Nanobody design against a Shinella DUF982 protein

The target is a DUF982 domain-containing protein from Shinella, and the sequence used may be just one domain of it. Its binding site is mostly helical, with a few loop residues, and mixes nonpolar and acidic side chains.

Target sequence: MPTTHWNRKLGILLPGALRPRFIEDIGNAMYVLAELWPVTYGKAYQRALAFCARALEGRGSAVRARLAFIAAAREARVQIVS

Starting nanobody (VHH, 115 residues): EVQLVESGGGLVQAGESLRLSCAASGSDSDFYSVGWYRQPPGKQREGVAAIIIEWYGIYAESVKGRFAISKANAKNTVYLQMNSLRPEDTAVYYCKVLQGPSSYWGQGTQVTVSS

A model of the two together, with the target as the first chain:
């Protein structure tokens, strides 16, 4: 079975949101990228989708997916909170 | 290129059920996500339910326990079963797929729930 969670929550503040959304698993991260993300383009965005997909399929690393998600947040100027 | 056609919308009374269908053509089942959005009157489009990587299901809090997303692989069709409908579920419902970085949307189907 694929590993679907991160050891620590990752908080993000989506544009227009008053409170952070906390993400602790890769399925939720994919959902956020697919459905709630402020942009649908960018190299970091594409990598985040790919790494999260690989991890969910059991062909990748949850750690790499987390790092790719963080890079996508930086690219899209989505604030990361602890 | 992926093409999506929604059907199954209509006018129903509160408490009733409705099943939406989304037929996908022009591609196979290699989608990062398959899901449903809705746009209530005068409001922004919001996510309702999705299947991520064929197995990871996620739902909006407002529909958990009432709505169920499923996929019929043989027909390349995604369903949204909507039970215990409420007037606030009134919206245009859209099917969406994510294939790689590309999103494809259906044209939408109207669901109206009267009290």
């Amino acid at each position: 079975m694929p590993t679907t969670h991160w050891n620590r929550k990752l908080g993000i503040l989506l544009p227009g949101a008053l409170r952070p959304r906390f993400i602790e698993d890769i399925g939720n991260a994919m959902y956020v990228l697919a459905e709630l993300w402020p942009v649908t383009y960018g190299k970091a965005y594409q990598r985040a989708l790919a790494f999260c997909a690989r991890a969910l399929e059991g062909r990748g690393s949850a750690v790499r997916a987390r790092l790719a998600f963080i890079a996508a947040a930086r690219e899209a100027r989505v604030q990361i909170v602890s | 290129e992926v093409q999506l056609v929604e059907s199954g919308g209509g006018l129903v009374q509160a408490g009733e059920s409705l099943r939406l269908s989304c037929a996908a053509s022009g591609s196979d089942s290699d989608f990062y996500s398959v899901g449903w959005y809705r746009q209530p009157p005068g409001k922004q489009r919001e996510g309702v339910a999705a299947i991520i990587i064929e197995w990871y299901g996620i739902y909006a809090e407002s529909v958990k326990g009432r709505f169920a997303i499923s996929k019929a692989n043989a027909k390349n069709t995604v369903y949204l079963q909507m039970n215990s409908l409420r007037p606030e579920d009134t919206a245009v419902y859209y099917c969406k797929v994510l294939q790689g970085p590309s999103s494809y949307w259906g044209q939408g189907t109207q669901v109206t729930v009267s009290s």

Numbering is sequential along each chain and follows no antibody scheme. All structures and effects of swaps are inferred from computer predictions, not measured. Each trial alters the parent sequence, meaning the best design so far, and is compared with it.

Trial 1. In our computational screen, p.Tyr56Thr with p.Pro101Ala is predicted to weaken binding. In the parent sequence, CDR2 Tyr56 hydrogen bonds to target Asp25 and lies against Asp25 and Gly27, while CDR3 Pro101 touches target Gln46. The variant has no reliable pose. Threonine keeps a hydroxyl but may lack the reach, though either swap could be responsible.

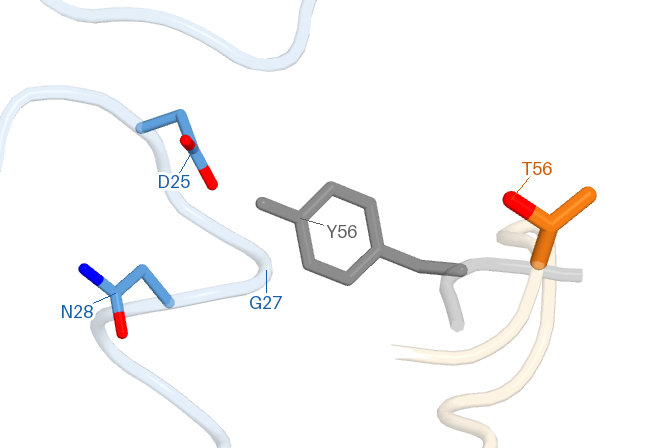
p.Tyr56Thr laid onto the parent pose by target Asp25, Gly27 and Asn28, with the old side chain gray, the new one orange and target residues blue. Only one of the repeated predictions is pictured each time, with dashes for its possible hydrogen bonds; the discussion ignores those that don't recur across predictions.

Trial 2. Here p.Ile53Tyr and p.Ile58Leu are examined together. Predicted binding is diminished. In CDR2, Ile53 rests on target Ala53, Leu56 and Glu57, and Ile58 on target Asn28 and Tyr31. A ring might crowd the first patch, or leucine's different branching might fit the second poorly, but the variant cannot be placed with confidence.

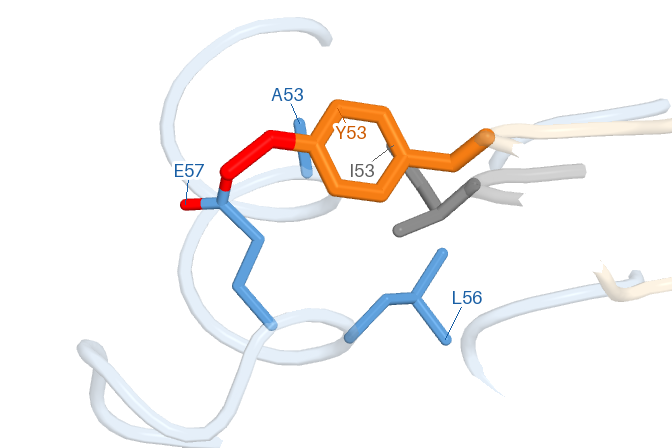
p.Ile53Tyr beside target Ala53, Leu56 and Glu57.

Trial 3. With p.Val34Thr and p.Tyr56Ser in place, the target is predicted to be engaged less well than by the parent sequence. CDR1 Val34 has no consistent target contact, whereas Tyr56 supplies a ring and a hydrogen bond at target Asp25. The pose becomes uncertain. Serine may be too short, though an indirect effect of Thr34 is also possible.

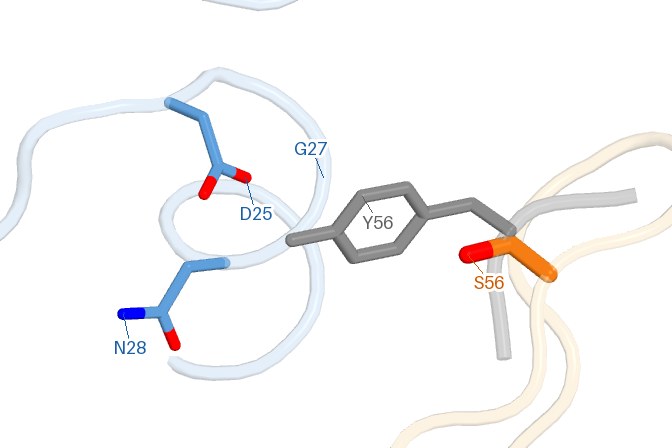
p.Tyr56Ser laid onto the parent pose near target Asp25, Gly27 and Asn28.

Trial 4. Predicted affinity for the p.Ile52Ala variant goes down. CDR2 Ile52 sits against target Met30 and Tyr31, and no dependable pose emerges with alanine. This parent sequence seems to need the nonpolar contact that the three deleted carbons provide.

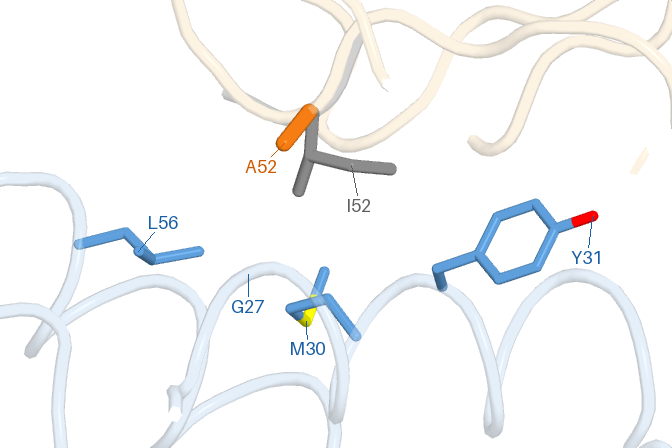
p.Ile52Ala laid onto the parent pose by target Gly27, Met30, Tyr31 and Leu56.

Trial 5. The pair p.Tyr32Thr and p.Ile52Val counts as a loser for predicted binding. CDR1 Tyr32 covers target Met30, Leu49 and Ala53, and Ile52 also meets Met30. Both swaps take bulk away from this hydrophobic patch, which may explain why the model finds no convincing arrangement. Their effects cannot be separated.

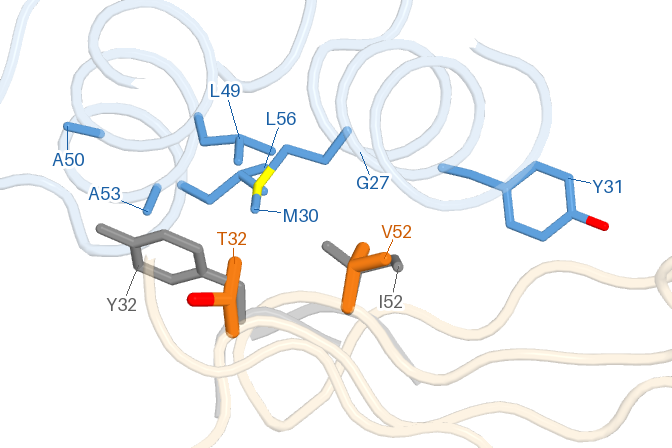
p.Tyr32Thr and p.Ile52Val near target Met30, Tyr31, Leu49 and Ala53.

Trial 6. In our screen, p.Ile53Val is predicted to strengthen binding. Valine keeps isoleucine's contacts with target Ala53 and Leu56 but drops the one with Glu57 in this model. A smaller branched side chain may fit the helix more comfortably, though the contacts offer no clear explanation. Val53 is carried forward.

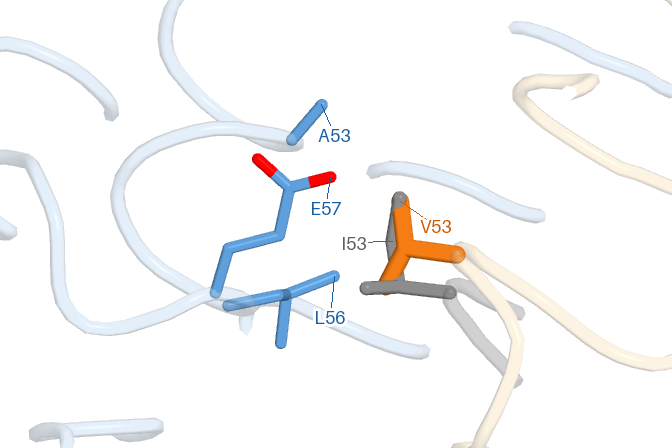
p.Ile53Val beside target Ala53, Leu56 and Glu57.

Trial 7. Here p.Tyr56Ser is combined with p.Pro101Ala. Predicted binding is greatly diminished. Pro101 now touches target Tyr45 as well as Gln46, and Tyr56 still bonds to target Asp25. The variant has no trustworthy pose, and both the lost aromatic ring and a looser CDR3 without proline are possible causes.

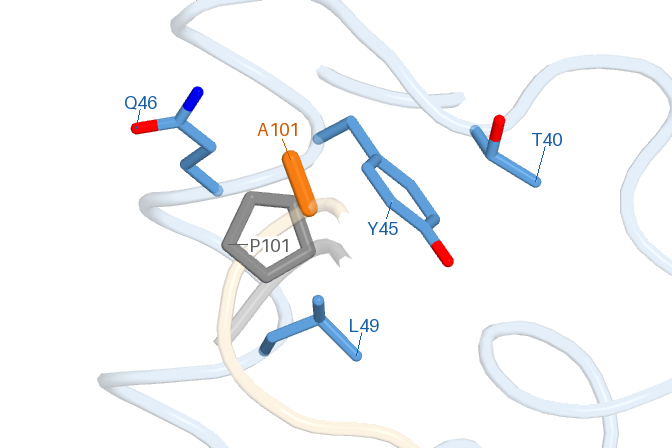
p.Pro101Ala laid onto the parent pose near target Thr40, Tyr45, Gln46 and Leu49.

Trial 8. With p.Tyr56Gln and p.Pro101Ser in place, modelled engagement is far worse than for the parent sequence. Glutamine is longer than serine and can donate a hydrogen bond, but offers no aromatic face to target Asp25 and Gly27. Ser101 replaces a nonpolar ring beside target Tyr45 and Gln46. The placement is unreliable, and neither swap can be singled out.

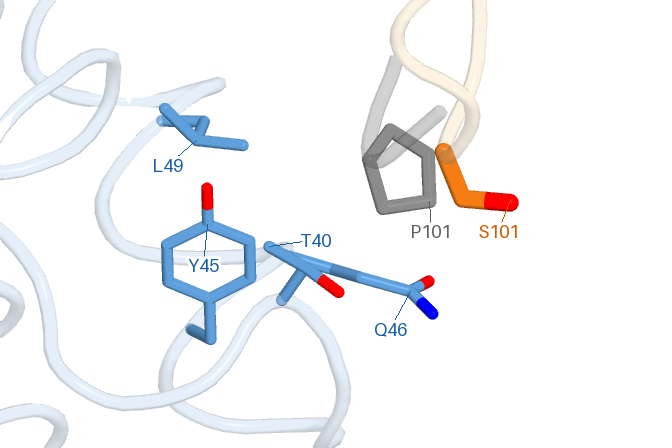
p.Pro101Ser laid onto the parent pose near target Thr40, Tyr45, Gln46 and Leu49.

Trial 9. Predicted affinity for the variant with p.Ser33Tyr and p.Gly57Thr goes up. CDR1 Ser33 only hydrogen bonds to target Glu35, while tyrosine keeps that bond and adds packing against Tyr31, Ala34 and Glu35. Position 57 stays off the target before and after. Elsewhere, binder Ile52 gains target Gly27 and Leu56, Trp55 gains target Pro2, and Tyr32 and Leu98 lose target Leu49. The added ring is a plausible cause, but it is not tested alone. Both swaps are kept.

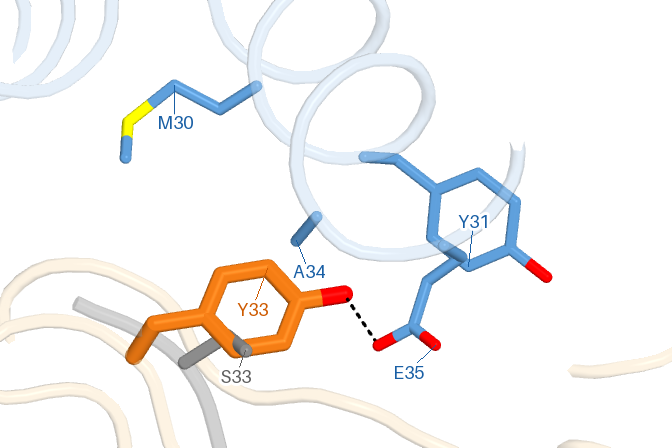
p.Ser33Tyr among target Met30, Tyr31, Ala34 and Glu35.

Trial 10. The pair p.Val53Tyr and p.Lys96Glu is a heavy loser for predicted binding. CDR3 Lys96 forms a salt bridge with target Glu35 and hydrogen bonds to the backbone of target Ala34. Glutamate can do neither and would be expected to repel Glu35. Tyr53 may also crowd target Ala53, Leu56 and Glu57, all touched by valine in this parent sequence. No credible pose remains to distinguish these explanations.

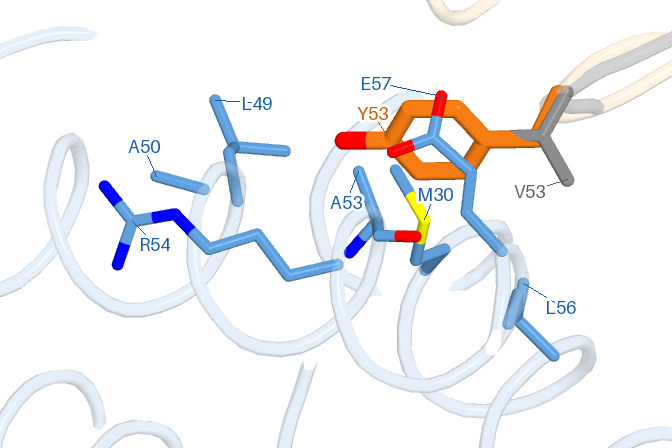
p.Val53Tyr laid onto the parent pose near target Ala53, Leu56 and Glu57.

Trial 11. In our screen, p.Ile52Ala on the updated parent sequence is predicted to weaken binding. Isoleucine contacts target Gly27, Met30 and Leu56, whereas alanine only grazes Met30. Binder Trp55 also loses target Pro2, and Pro101 loses target Tyr45. Unlike in trial 4, the complex keeps a defined pose, but it appears more loosely packed.

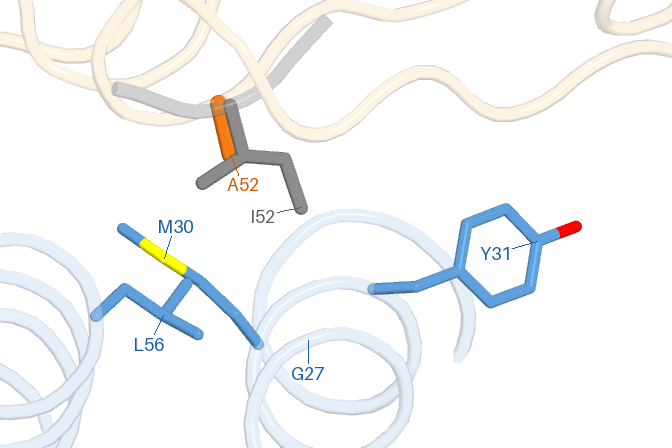
p.Ile52Ala beside target Gly27, Met30, Tyr31 and Leu56.

Trial 12. Here p.Tyr56Ser is examined alone. Predicted binding is sharply diminished, and the nanobody can no longer be placed reliably. Serine's hydroxyl evidently cannot stand in for a ring that covers target Gly27 and carries its own hydroxyl out to Asp25. Losing Tyr56 could therefore account for trials 1, 3, 7 and 8, without clearing the accompanying swaps.

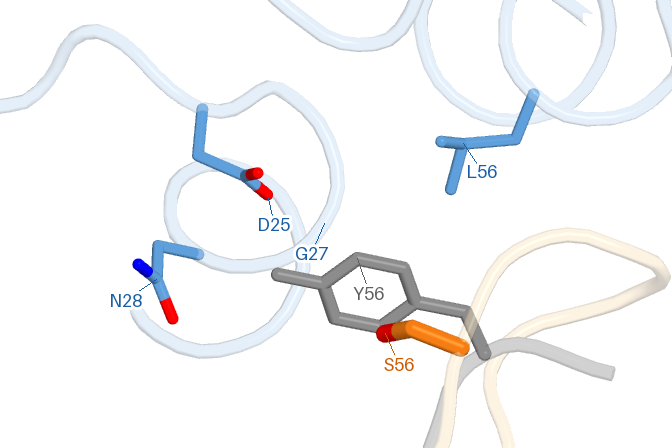
p.Tyr56Ser laid onto the parent pose by target Asp25, Gly27, Asn28 and Leu56.

Trial 13. With p.Ile52Val in place, the target is predicted to be engaged less well than by the parent sequence. Valine holds on to target Met30 and Leu56 but misses Gly27, and binder Pro101 loses target Tyr45. With these neighbors, even one carbon of reach seems to matter.

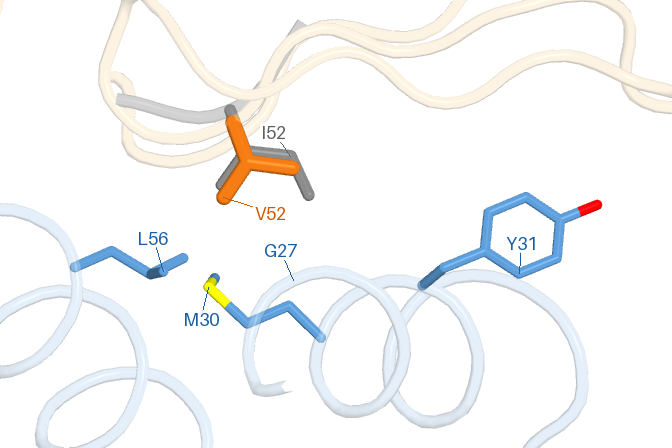
p.Ile52Val beside target Gly27, Met30, Tyr31 and Leu56.

Trial 14. Predicted affinity for the variant with p.Pro101Ala and p.Ser103His goes up. Ala101 preserves proline's contacts with target Tyr45 and Gln46. CDR3 Ser103 makes no lasting contact, but histidine reaches target Ala34 and Thr40 and hydrogen bonds to Tyr45. Binder Leu98 also regains target Leu49. A polar ring plausibly suits this edge of the site, although the credit belongs to the pair. Both swaps enter the parent sequence.

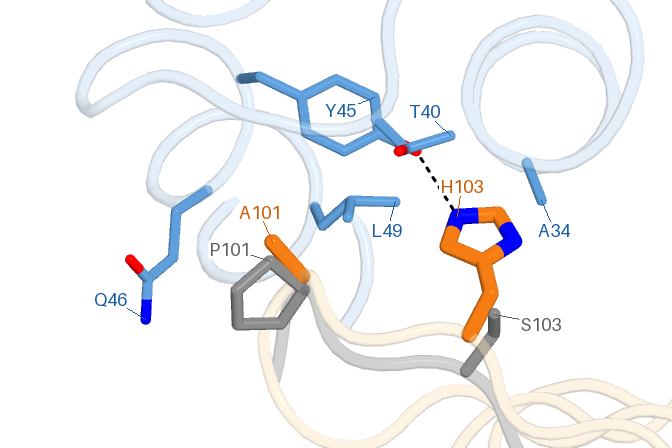
p.Pro101Ala and p.Ser103His by target Ala34, Thr40, Tyr45 and Gln46.

Trial 15. The swap p.Asp28Thr counts as roughly neutral for predicted binding. Neither side chain at this CDR1 position makes steady contact with the target, which probably explains why removing the charge matters little. The parent sequence keeps Asp28.

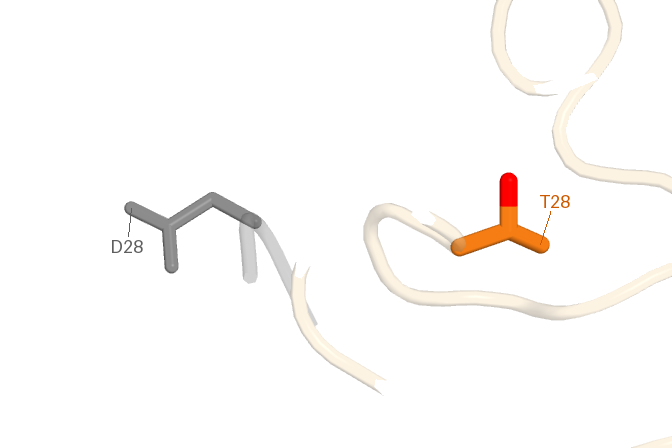
p.Asp28Thr, with the old binder laid onto the new pose and no target residue near enough to draw.

Trial 16. In our screen, p.Ile52Ala with p.Gly100Asp is predicted to strengthen binding. Ala52 gives up target Gly27 and only brushes Met30 and Leu56. CDR3 Gly100 lightly touches target Gln46 and Leu49, and aspartate only Gln46. Binder Trp55 gains packing on target Leu56. These contacts do not explain the improvement well, since p.Ile52Ala alone fares worse in two earlier backgrounds. Asp100 or the swaps from trial 14 may change what position 52 needs. Both swaps are kept.

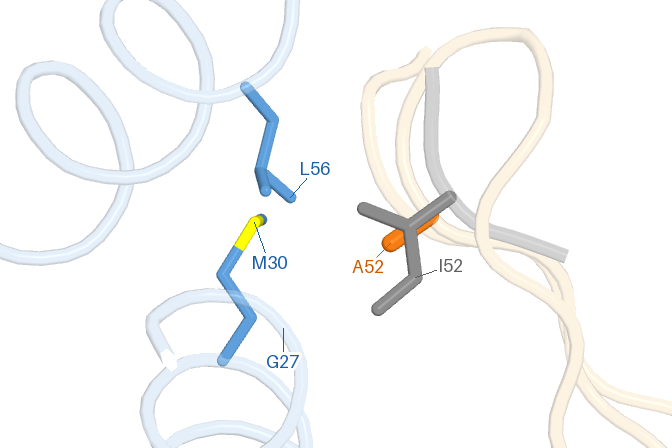
p.Ile52Ala beside target Gly27, Met30 and Leu56.

The best design overall comes from trial 16 and carries p.Ser33Tyr, p.Ile52Ala, p.Ile53Val, p.Gly57Thr, p.Gly100Asp, p.Pro101Ala and p.Ser103His. It is predicted to bind far better than the starting nanobody, with a confidently modelled interface.

Final sequence: EVQLVESGGGLVQAGESLRLSCAASGSDSDFYYVGWYRQPPGKQREGVAAIAVEWYTIYAESVKGRFAISKANAKNTVYLQMNSLRPEDTAVYYCKVLQDASHYWGQGTQVTVSS

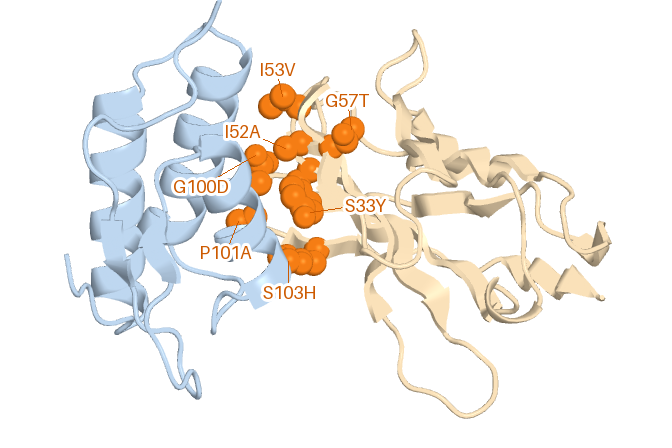
The whole final complex, with the target pale blue, the binder pale orange and side chains that differ from the start as orange spheres.

The predictions favor a binder that covers this target's helices with aromatic and branched side chains while pairing with its acidic groups. Binder Tyr56 has the clearest support, providing a ring over target Gly27 and a hydrogen bond to Asp25. Target Glu35 is met by hydrogen bonds from Tyr33 and framework Tyr37 and by the positive charge of Lys96. Binder Tyr32, Val53, Trp55 and Leu98 together cover the nonpolar surface of target Met30, Ala34, Leu49, Ala53 and Leu56, with Ile58 on target Tyr31. At target Tyr45, the favored design has a small Ala101 and a hydrogen-bonding His103.

The predictions argue against small or non-aromatic polar residues at binder position 56. On evidence from paired swaps only, they also disfavor tyrosine at 53, threonine at 32 and a negative charge at 96. Position 52 depends on context: shortening isoleucine on its own is disfavored each time, and alanine is favored only alongside Asp100 and the other CDR3 swaps.